Target, UPF0102 protein CMK05_11400 from Hyphomonadaceae: MPRGARQKAEAAGRFAEHYAEFILFLKGYRTLGRREKLPSGELDLVCRKGDLIVIVEVKKRKTFELGAEAVPASSWQRIGRAADLYLARGSGQYYNSDRRYDLFIVLPGLRFCHIHDAWRPDFPLTHG

Starting antibody Fv: VH: EVQLVQSGAEVKKPGSSVKVSCKASGYTFSLYAISWVRQAPGQGLEWMGEIIPRFGDTYYAQKFQGRVTITADESTSTAYMELSSLRSEDTAVYYCARLPKGGRALIYWGQGTLVTVSS VL: NFMLTQPHSVSESPGKTVTISCTRSSGSIIPGYIQWYQQRPGSAPTTVIYRSEQKPSGVPDRFSGSIDSSSNSASLTISGLKTEDEADYYCQSADSSQNGLVFGGGTKLTVL

Predicted complex (target, then binder):
């Protein structure tokens, strides 16, 4: 990717995340972290709504369909591990809270789609 | 495999204290919260409190405020629940249970410890 | 602070379908999750549903969970009912105000 195109793509991604954060705030979410870098990956937004911790992946795409396909299962697994690490740091206040993994799709014309529970990891019932 | 093994049944007099142990194995003890739940004879499940061993943070149901103390010993992978000022109403089976990461479900349960409070 | 209300008892014949309700008294049941536990006499509870609709490994396919936001309730549905399903069933949710757990009062399922 050319350097100028890379800078524009990064700026567009940062704008999409700010837009998502603003919409989520209006919906009663409170931001706990943004663009959090962990060894296993990056968390776009970490939010709270009541006791529910919501890990929000933000994608900017031309269509809903392109956005809905944007996060494969392997990426969700990395996001889940990153969330574990993020929430284990500091006081651990939210470490054992219920979590939901959402997808926020930013569409042209400042439209959006907020998909609740876009990924549901299984709880291990045996070793690990 | 994940296992939670509790201490044996106890008979206690009113006004005394009881300390039930819950020895965990098959996972990294410090990383998962342990909750304590009791069940009086013929009654439902009642949450008492929990601990996150890594942080030492404890949370208690208001009903047990001032009477319950939950602790964890990481060196032995053992959680403890101590209930003081026992009354006959405290006769119950006491369970420990482990929560997963990122969830509030009690997935793994200990076998239960019967505590009988009688004169 | 809220309560989870369950019917005291339900009964149904083998092979039929039974549904056990769990209604939250105040505040929305969404976005949080509801767990369901099965307890046979003399035994510790076991988890049959977590995150409102997911099954642990080893739980039969005939068990399912659902949420109805319009009635502010969760349901546990057992189809193809078997005599071994006779047990007490508890719903449970997190209590956001106290970092704790709330259990429903329990439902005794009788298989006639």
């Amino acid at each position: 990717m050319p350097r100028g195109a890379r800078q524009k793509a990064e700026a567009a991604g940062r704008f999409a995340e700010h837009y998502a954060e603003f919409i989520l705030f209006l919906k009663g979410y409170r931001t706990l972290g943004r663009r959090e870098k962990l060894p296993s990956g990056e968390l776009d937004l970490v939010c709270r709504k009541g006791d529910l911790i919501v890990i929000v992946e933000v994608k900017k795409r031309k269509t809903f369909e392109l956005g809905a396909e944007a996060v494969p299962a392997s990426s969700w697994q990395r996001i889940g591990r990153a969330a574990d690490l993020y929430l284990a740091r500091g006081s651990g206040q939210y470490y054992n809270s219920d979590r939901r993994y959402d997808l926020f799709i930013v569409l042209p014309g400042l439209r959006f789609c907020h998909i609740h529970d876009a990924w549901r990891p299984d709880f291990p019932l045996t070793h690990g | 495999e994940v296992q939670l093994v509790q201490s044996g049944a106890e008979v206690k007099k009113p006004g005394s204290s009881v300390k039930v142990s819950c020895k965990a194995s098959g996972y990294t003890f410090s990383l998962y919260a342990i909750s304590w739940v009791r069940q009086a004879p013929g009654q439902g499940l009642e949450w008492m409190g929990e601990i996150i061993p890594r942080f030492g943070d404890t949370y208690y149901a208001q009903k047990f405020q001032g009477r319950v103390t939950i602790t964890a010993d990481e060196s032995t992978s053992t959680a403890y629940m101590e209930l003081s000022s026992l009354r006959s109403e405290d006769t119950a089976v006491y369970y420990c249970a482990r929560l997963p990461k990122g969830g509030r479900a009690l997935i793994y349960w200990g076998q239960g410890t019967l505590v009988t409070v009688s004169s | 602070n809220f309560m989870l209300t369950q019917p005291h008892s339900v009964s149904e014949s083998p092979g039929k379908t039974v549904t056990i309700s769990c209604t939250r008294s105040s505040g929305s049941i969404i976005p949080g999750y509801i767990q369901w536990y099965q307890q046979r006499p003399g035994s510790a509870p076991t988890t049959v549903i977590y995150r409102s609709e997911q099954k642990p490994s080893g739980v039969p396919d005939r068990f399912s969970g659902s949420i109805d936001s319009s009635s502010n309730s969760a349901s546990l549905t057992i189809s193809g009912l078997k005599t071994e399903d006779e047990a007490d069933y508890y719903c449970q949710s997190a209590d956001s105000s106290q970092n704790g757990l709330v259990f429903g009062g329990g439902t005794k399922l009788t298989v006639l």

The site consisted mostly of loops, with strand residues such as Leu52 and Arg99 and the helical Asp84 and Ala88. Target residues have no prefix, while H: and L: mark the antibody's heavy and light chains, each numbered sequentially. All structures and outcomes were predicted computationally, without experimental confirmation. Each variant was made from, and compared with, the parent sequence, the best design at that point.

## Variant 1

H:p.Tyr108Pro/L:p.Arg51Tyr replaced a tyrosine hydrogen-bonded to the Pro124 and Leu125 backbone and an arginine lying against Phe123. The variant was a poorer predicted binder, with no reliable pose. Proline's inability to donate hydrogen bonds may have contributed.

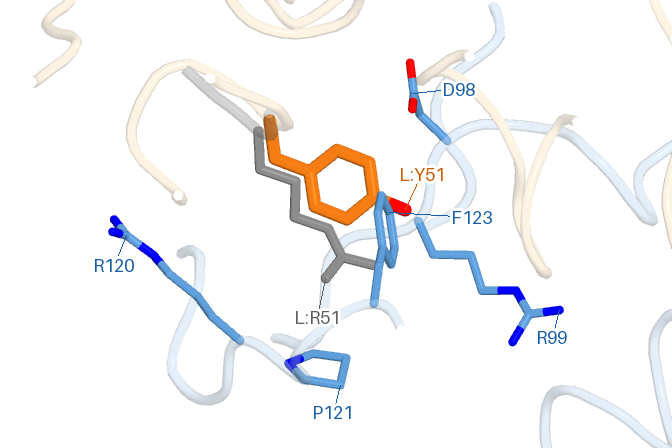
L:p.Arg51Tyr near Arg120 and Phe123, with the old side chain gray, the new one orange and target residues blue. Throughout, dashed lines are the polar contacts of just the one model drawn; the text follows the consensus of the predictions, so the two can differ.

## Variant 2

In H:p.Ala105Leu/L:p.Tyr50Trp, the alanine had lacked a steady contact, while the framework tyrosine had touched Phe123. A poorer predicted binder resulted, and its placement was uncertain. Both edits added bulk, so crowding was possible.

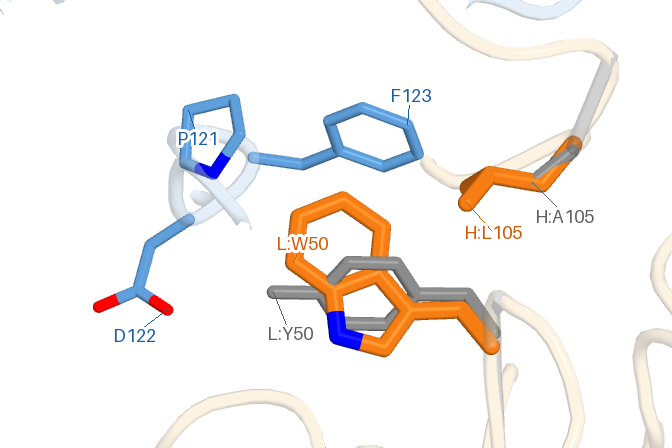
L:p.Tyr50Trp and H:p.Ala105Leu near Pro121, Asp122 and Phe123.

## Variant 3

H:p.Lys101Gln/L:p.Tyr33His changed a lysine that grazed Asp84, Tyr95, Arg99 and Phe123. The tyrosine had contacted Leu52 and Asp98 and hydrogen-bonded to Asp117 and the Arg99 backbone. This was a poorer predicted binder, without a dependable pose. The shorter histidine may have been unable to span those partners.

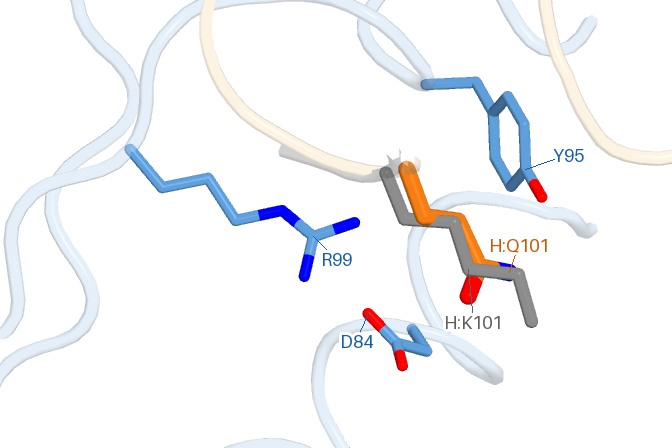
H:p.Lys101Gln near Asp84, Tyr95 and Arg99.

## Variant 4

H:p.Phe55Leu/L:p.Gln54Glu exchanged a ring resting on Ala88, Gly92 and Tyr95 and a glutamine beside Arg120. The pair gave a poorer predicted binder. No pose was clear, but losing the ring may have outweighed any attraction between glutamate and Arg120.

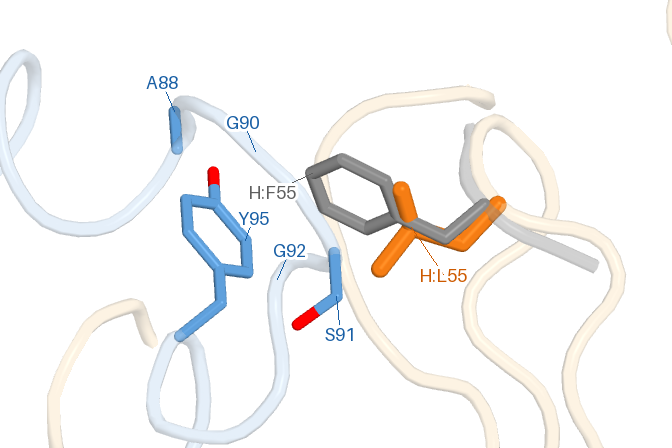
H:p.Phe55Leu near Ala88, Gly92 and Tyr95.

## Variant 5

H:p.Lys101Pro/L:p.Ser96Asn altered the lysine near Asp84 and a serine whose backbone hydrogen-bonded to Asp51. The variant proved a poorer predicted binder and could not be placed reliably. Proline may have distorted CDR-H3, the third heavy-chain binding loop.

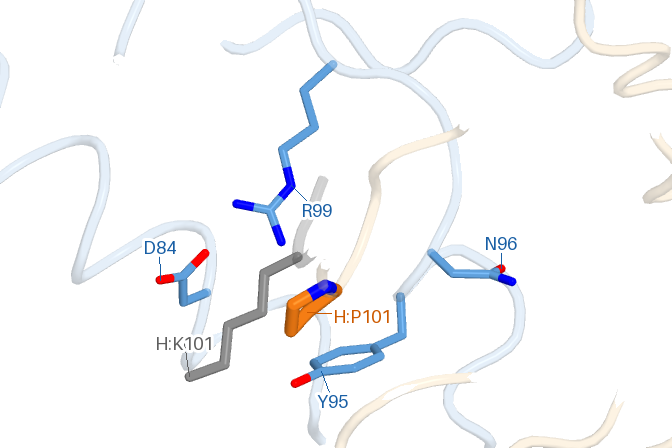
H:p.Lys101Pro near Asp84, Tyr95 and Asn96.

## Variant 6

Before H:p.Leu99His/L:p.Pro31His, the leucine had brushed Asn96 and the proline had rested on Leu52. This was a better predicted binder and became the parent sequence. H:His99 made no steady contact, whereas L:His31 lay against Lys49 and Gly50 and formed backbone-to-backbone hydrogen bonds with Asp51 and Leu52. Replacing proline frees a backbone NH, which plausibly allowed this pairing, although neither edit was tested alone.

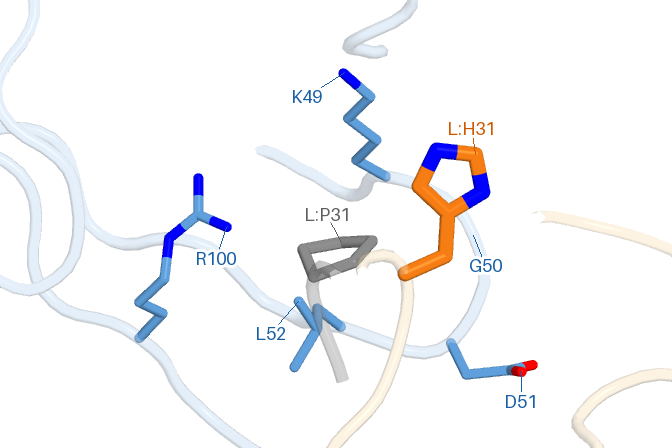
L:p.Pro31His near Lys49, Gly50, Asp51 and Leu52.

## Variant 7

H:p.Pro100Thr/H:p.Ile107Leu changed CDR-H3 residues touching Phe123 and Leu125, respectively. The outcome was a far poorer predicted binder with no trustworthy pose. This hydrophobic patch may depend on proline's rigidity, isoleucine's shape or both.

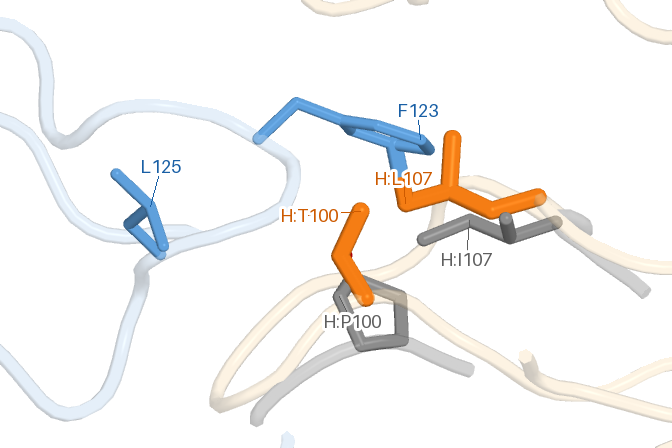
H:p.Pro100Thr and H:p.Ile107Leu near Phe123 and Leu125.

## Variant 8

H:p.Asp57Ile/L:p.His31Asn replaced an aspartate without steady contacts and the histidine lying along Lys49 to Leu52. A far better predicted binder, it became the parent sequence. H:Ile57 only grazed Ser91 and Gly92, while L:Asn31 kept the Lys49 contact and Asp51 backbone pairing.

Elsewhere, H:Phe55 reached Ser91 and L:Tyr33 gained a hydrogen bond to Asp117. L:Arg51 lost its salt bridge to Asp117, but also its closeness to the like-charged Arg120. The gain may reflect better seating of the whole interface and could not be assigned to either edit.

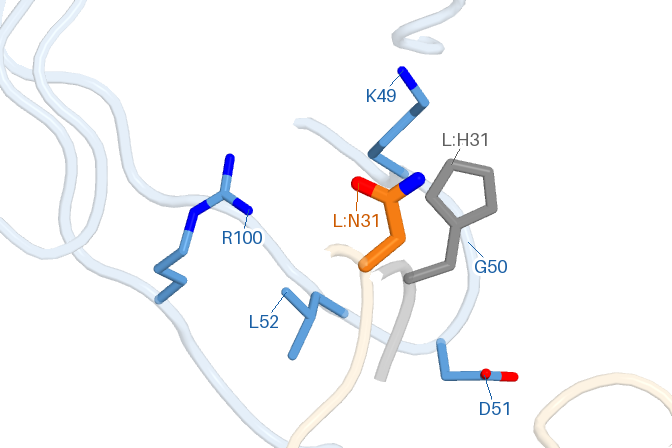
L:p.His31Asn near Lys49, Asp51 and Leu52.

## Variant 9

H:p.Arg104Gln/L:p.Arg51Tyr replaced two arginines. The first had lain on Ser97 and Asp98, and the second had touched Phe123 and hydrogen-bonded to the Pro121 backbone. The change produced a far poorer predicted binder. H:Gln104 kept the Asp98 contact and bonded to Asn96 but left Ser97, L:Tyr51 retained only Phe123, and L:Tyr33 lost its Asp117 bond. Removing two positive charges near target aspartates may also have been costly.

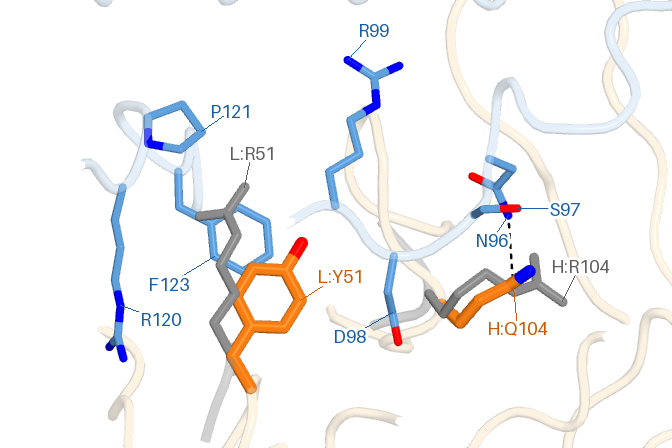
H:p.Arg104Gln and L:p.Arg51Tyr near Asp98, Pro121 and Phe123.

## Variant 10

In H:p.Tyr27Thr/H:p.Arg54Ile, the tyrosine had lacked a steady partner and the arginine had skimmed Ala88 and Tyr95. The variant was a comparable predicted binder and was not carried forward. Neither new residue engaged the target steadily, suggesting that both positions were peripheral.

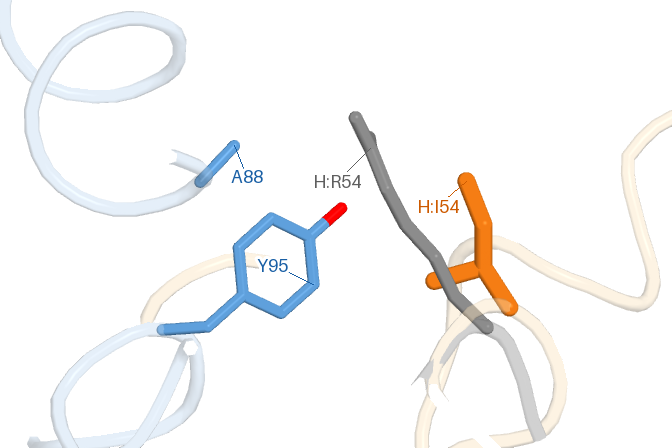
H:p.Arg54Ile near Ala88 and Tyr95.

## Variant 11

H:p.Gly103Ala/L:p.Ile30Phe altered residues whose backbones hydrogen-bonded to Asn96 and Arg100, respectively. It was a poorer predicted binder. Both bonds disappeared, perhaps because larger side chains shifted the loops. New contacts, including a salt bridge from H:Lys101 to Asp84, apparently did not compensate.

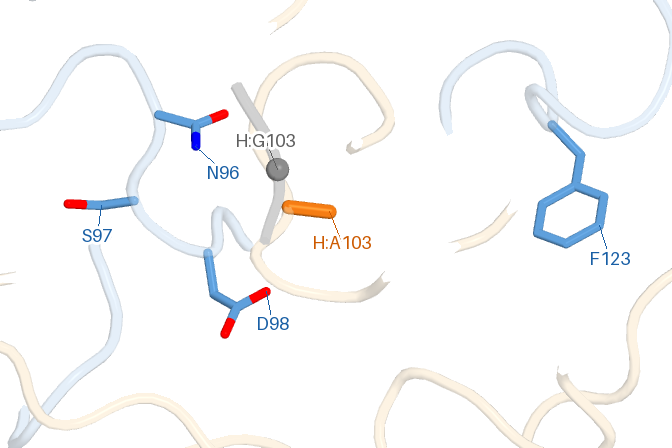
H:p.Gly103Ala near Asn96, Ser97 and Asp98.

## Variant 12

H:p.Gly26Tyr/L:p.Ser97Arg replaced a glycine with no steady contact and a serine that brushed Asp51. A far poorer predicted binder emerged, with no reliable pose. The sparse original contacts did not explain this.

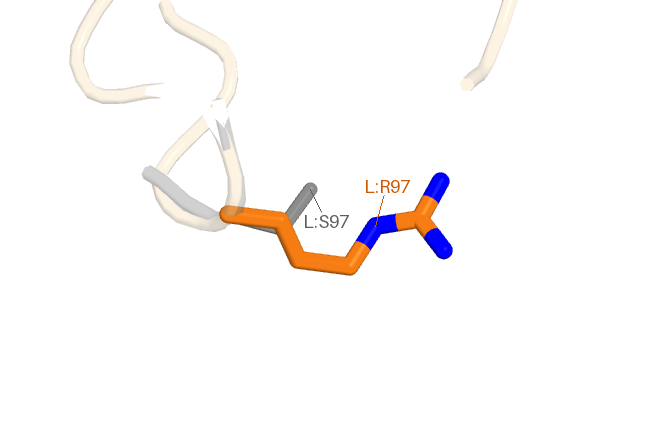
L:p.Ser97Arg, with no target residue close enough to draw.

## Variant 13

Both residues changed in H:p.Ile107Leu/L:p.Tyr50Glu had touched Phe123 in the parent sequence, with the tyrosine also hydrogen-bonding to its backbone. Together the edits made a poorer predicted binder. Neither replacement held a steady contact. Glutamate probably suited the aromatic surface badly, and leucine's different branching may have fitted less well.

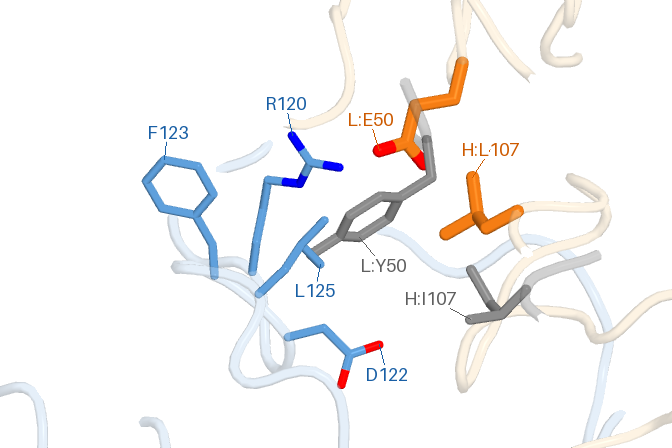
L:p.Tyr50Glu and H:p.Ile107Leu near Asp122, Phe123 and Leu125.

## Variant 14

H:p.Gly102Gln/L:p.Ala94Asn changed a glycine skimming Tyr95 to Arg99 and an alanine lightly touching Asp51 and Asp98. This was a far poorer predicted binder. H:Gln102 contacted Arg99 and Pro121 and hydrogen-bonded to Tyr101, while L:Asn94 remained marginal. However, L:Arg51 lost its Pro121 bond and L:Tyr33 its packing against Asp117, suggesting that added bulk displaced more useful contacts.

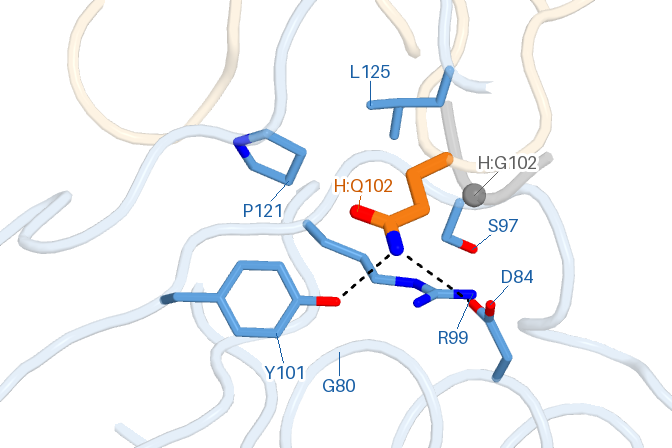
H:p.Gly102Gln near Arg99, Tyr101 and Pro121.

## Variant 15

H:p.Leu31Ser/H:p.Gly102Ser altered a leucine bonded through its backbone to Tyr95, along with the same glycine. The result was a poorer predicted binder. H:Ser31 kept that bond and H:Ser102 added one to Arg99, but L:Tyr33 again lost packing against Asp117, and L:Ser96 its Gly50 bond. Even a small side chain may be unwelcome in place of H:Gly102, though the other edit could share responsibility.

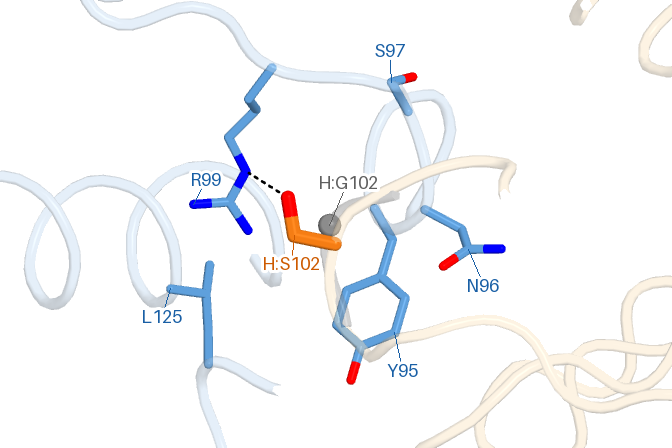
H:p.Gly102Ser near Tyr95, Ser97 and Arg99.

## Variant 16

H:p.Arg104Tyr/L:p.Asn31Ser replaced the arginine on Ser97 and Asp98 and the asparagine engaging Lys49 and Asp51. The variant was a far poorer predicted binder of uncertain placement. Serine could in principle preserve backbone pairing, so losing the charge beside Asp98 or asparagine's side-chain fit seemed likelier causes.

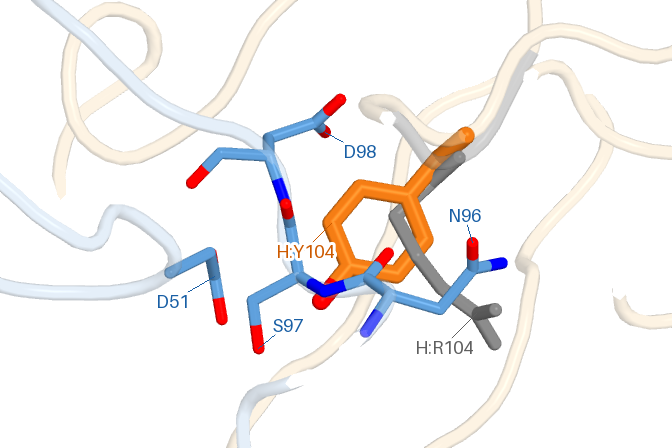
H:p.Arg104Tyr near Asn96, Ser97 and Asp98.

## Final design and target preferences

Variant 8 ranked best overall: VH: EVQLVQSGAEVKKPGSSVKVSCKASGYTFSLYAISWVRQAPGQGLEWMGEIIPRFGITYYAQKFQGRVTITADESTSTAYMELSSLRSEDTAVYYCARHPKGGRALIYWGQGTLVTVSS VL: NFMLTQPHSVSESPGKTVTISCTRSSGSIINGYIQWYQQRPGSAPTTVIYRSEQKPSGVPDRFSGSIDSSSNSASLTISGLKTEDEADYYCQSADSSQNGLVFGGGTKLTVL

It carried H:p.Asp57Ile/H:p.Leu99His/L:p.Pro31Asn relative to the start and was a far better predicted binder, with an interface modelled at moderate confidence.

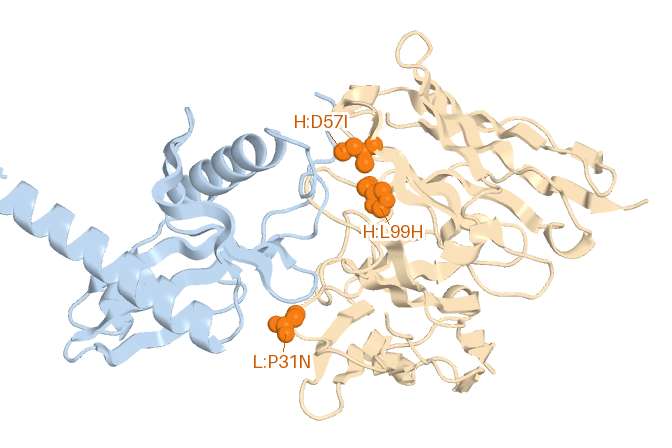
The final complex, with the target pale blue, the binder pale orange and side chains differing from the start as orange spheres.

Because edits came in pairs, preferences at single positions remained inferences. The predictions favored a residue at L:31 able to pair with the Asp51 backbone while touching Lys49, with asparagine faring best alongside H:Ile57. They favored aromatic rings at H:Phe55, against Ala88 and Tyr95, and at L:Tyr33, which also hydrogen-bonded to Arg99 and Asp117. Phe123 was best enclosed by H:Pro100, H:Ile107, L:Tyr50 and L:Arg51, and Asp98 was best matched by the positive H:Arg104.

The predictions disfavored variants that removed those arginines, reshaped the packing around Phe123, introduced proline at H:101 or H:108, or added side chains at H:Gly102 or H:Gly103, even when the additions made new contacts.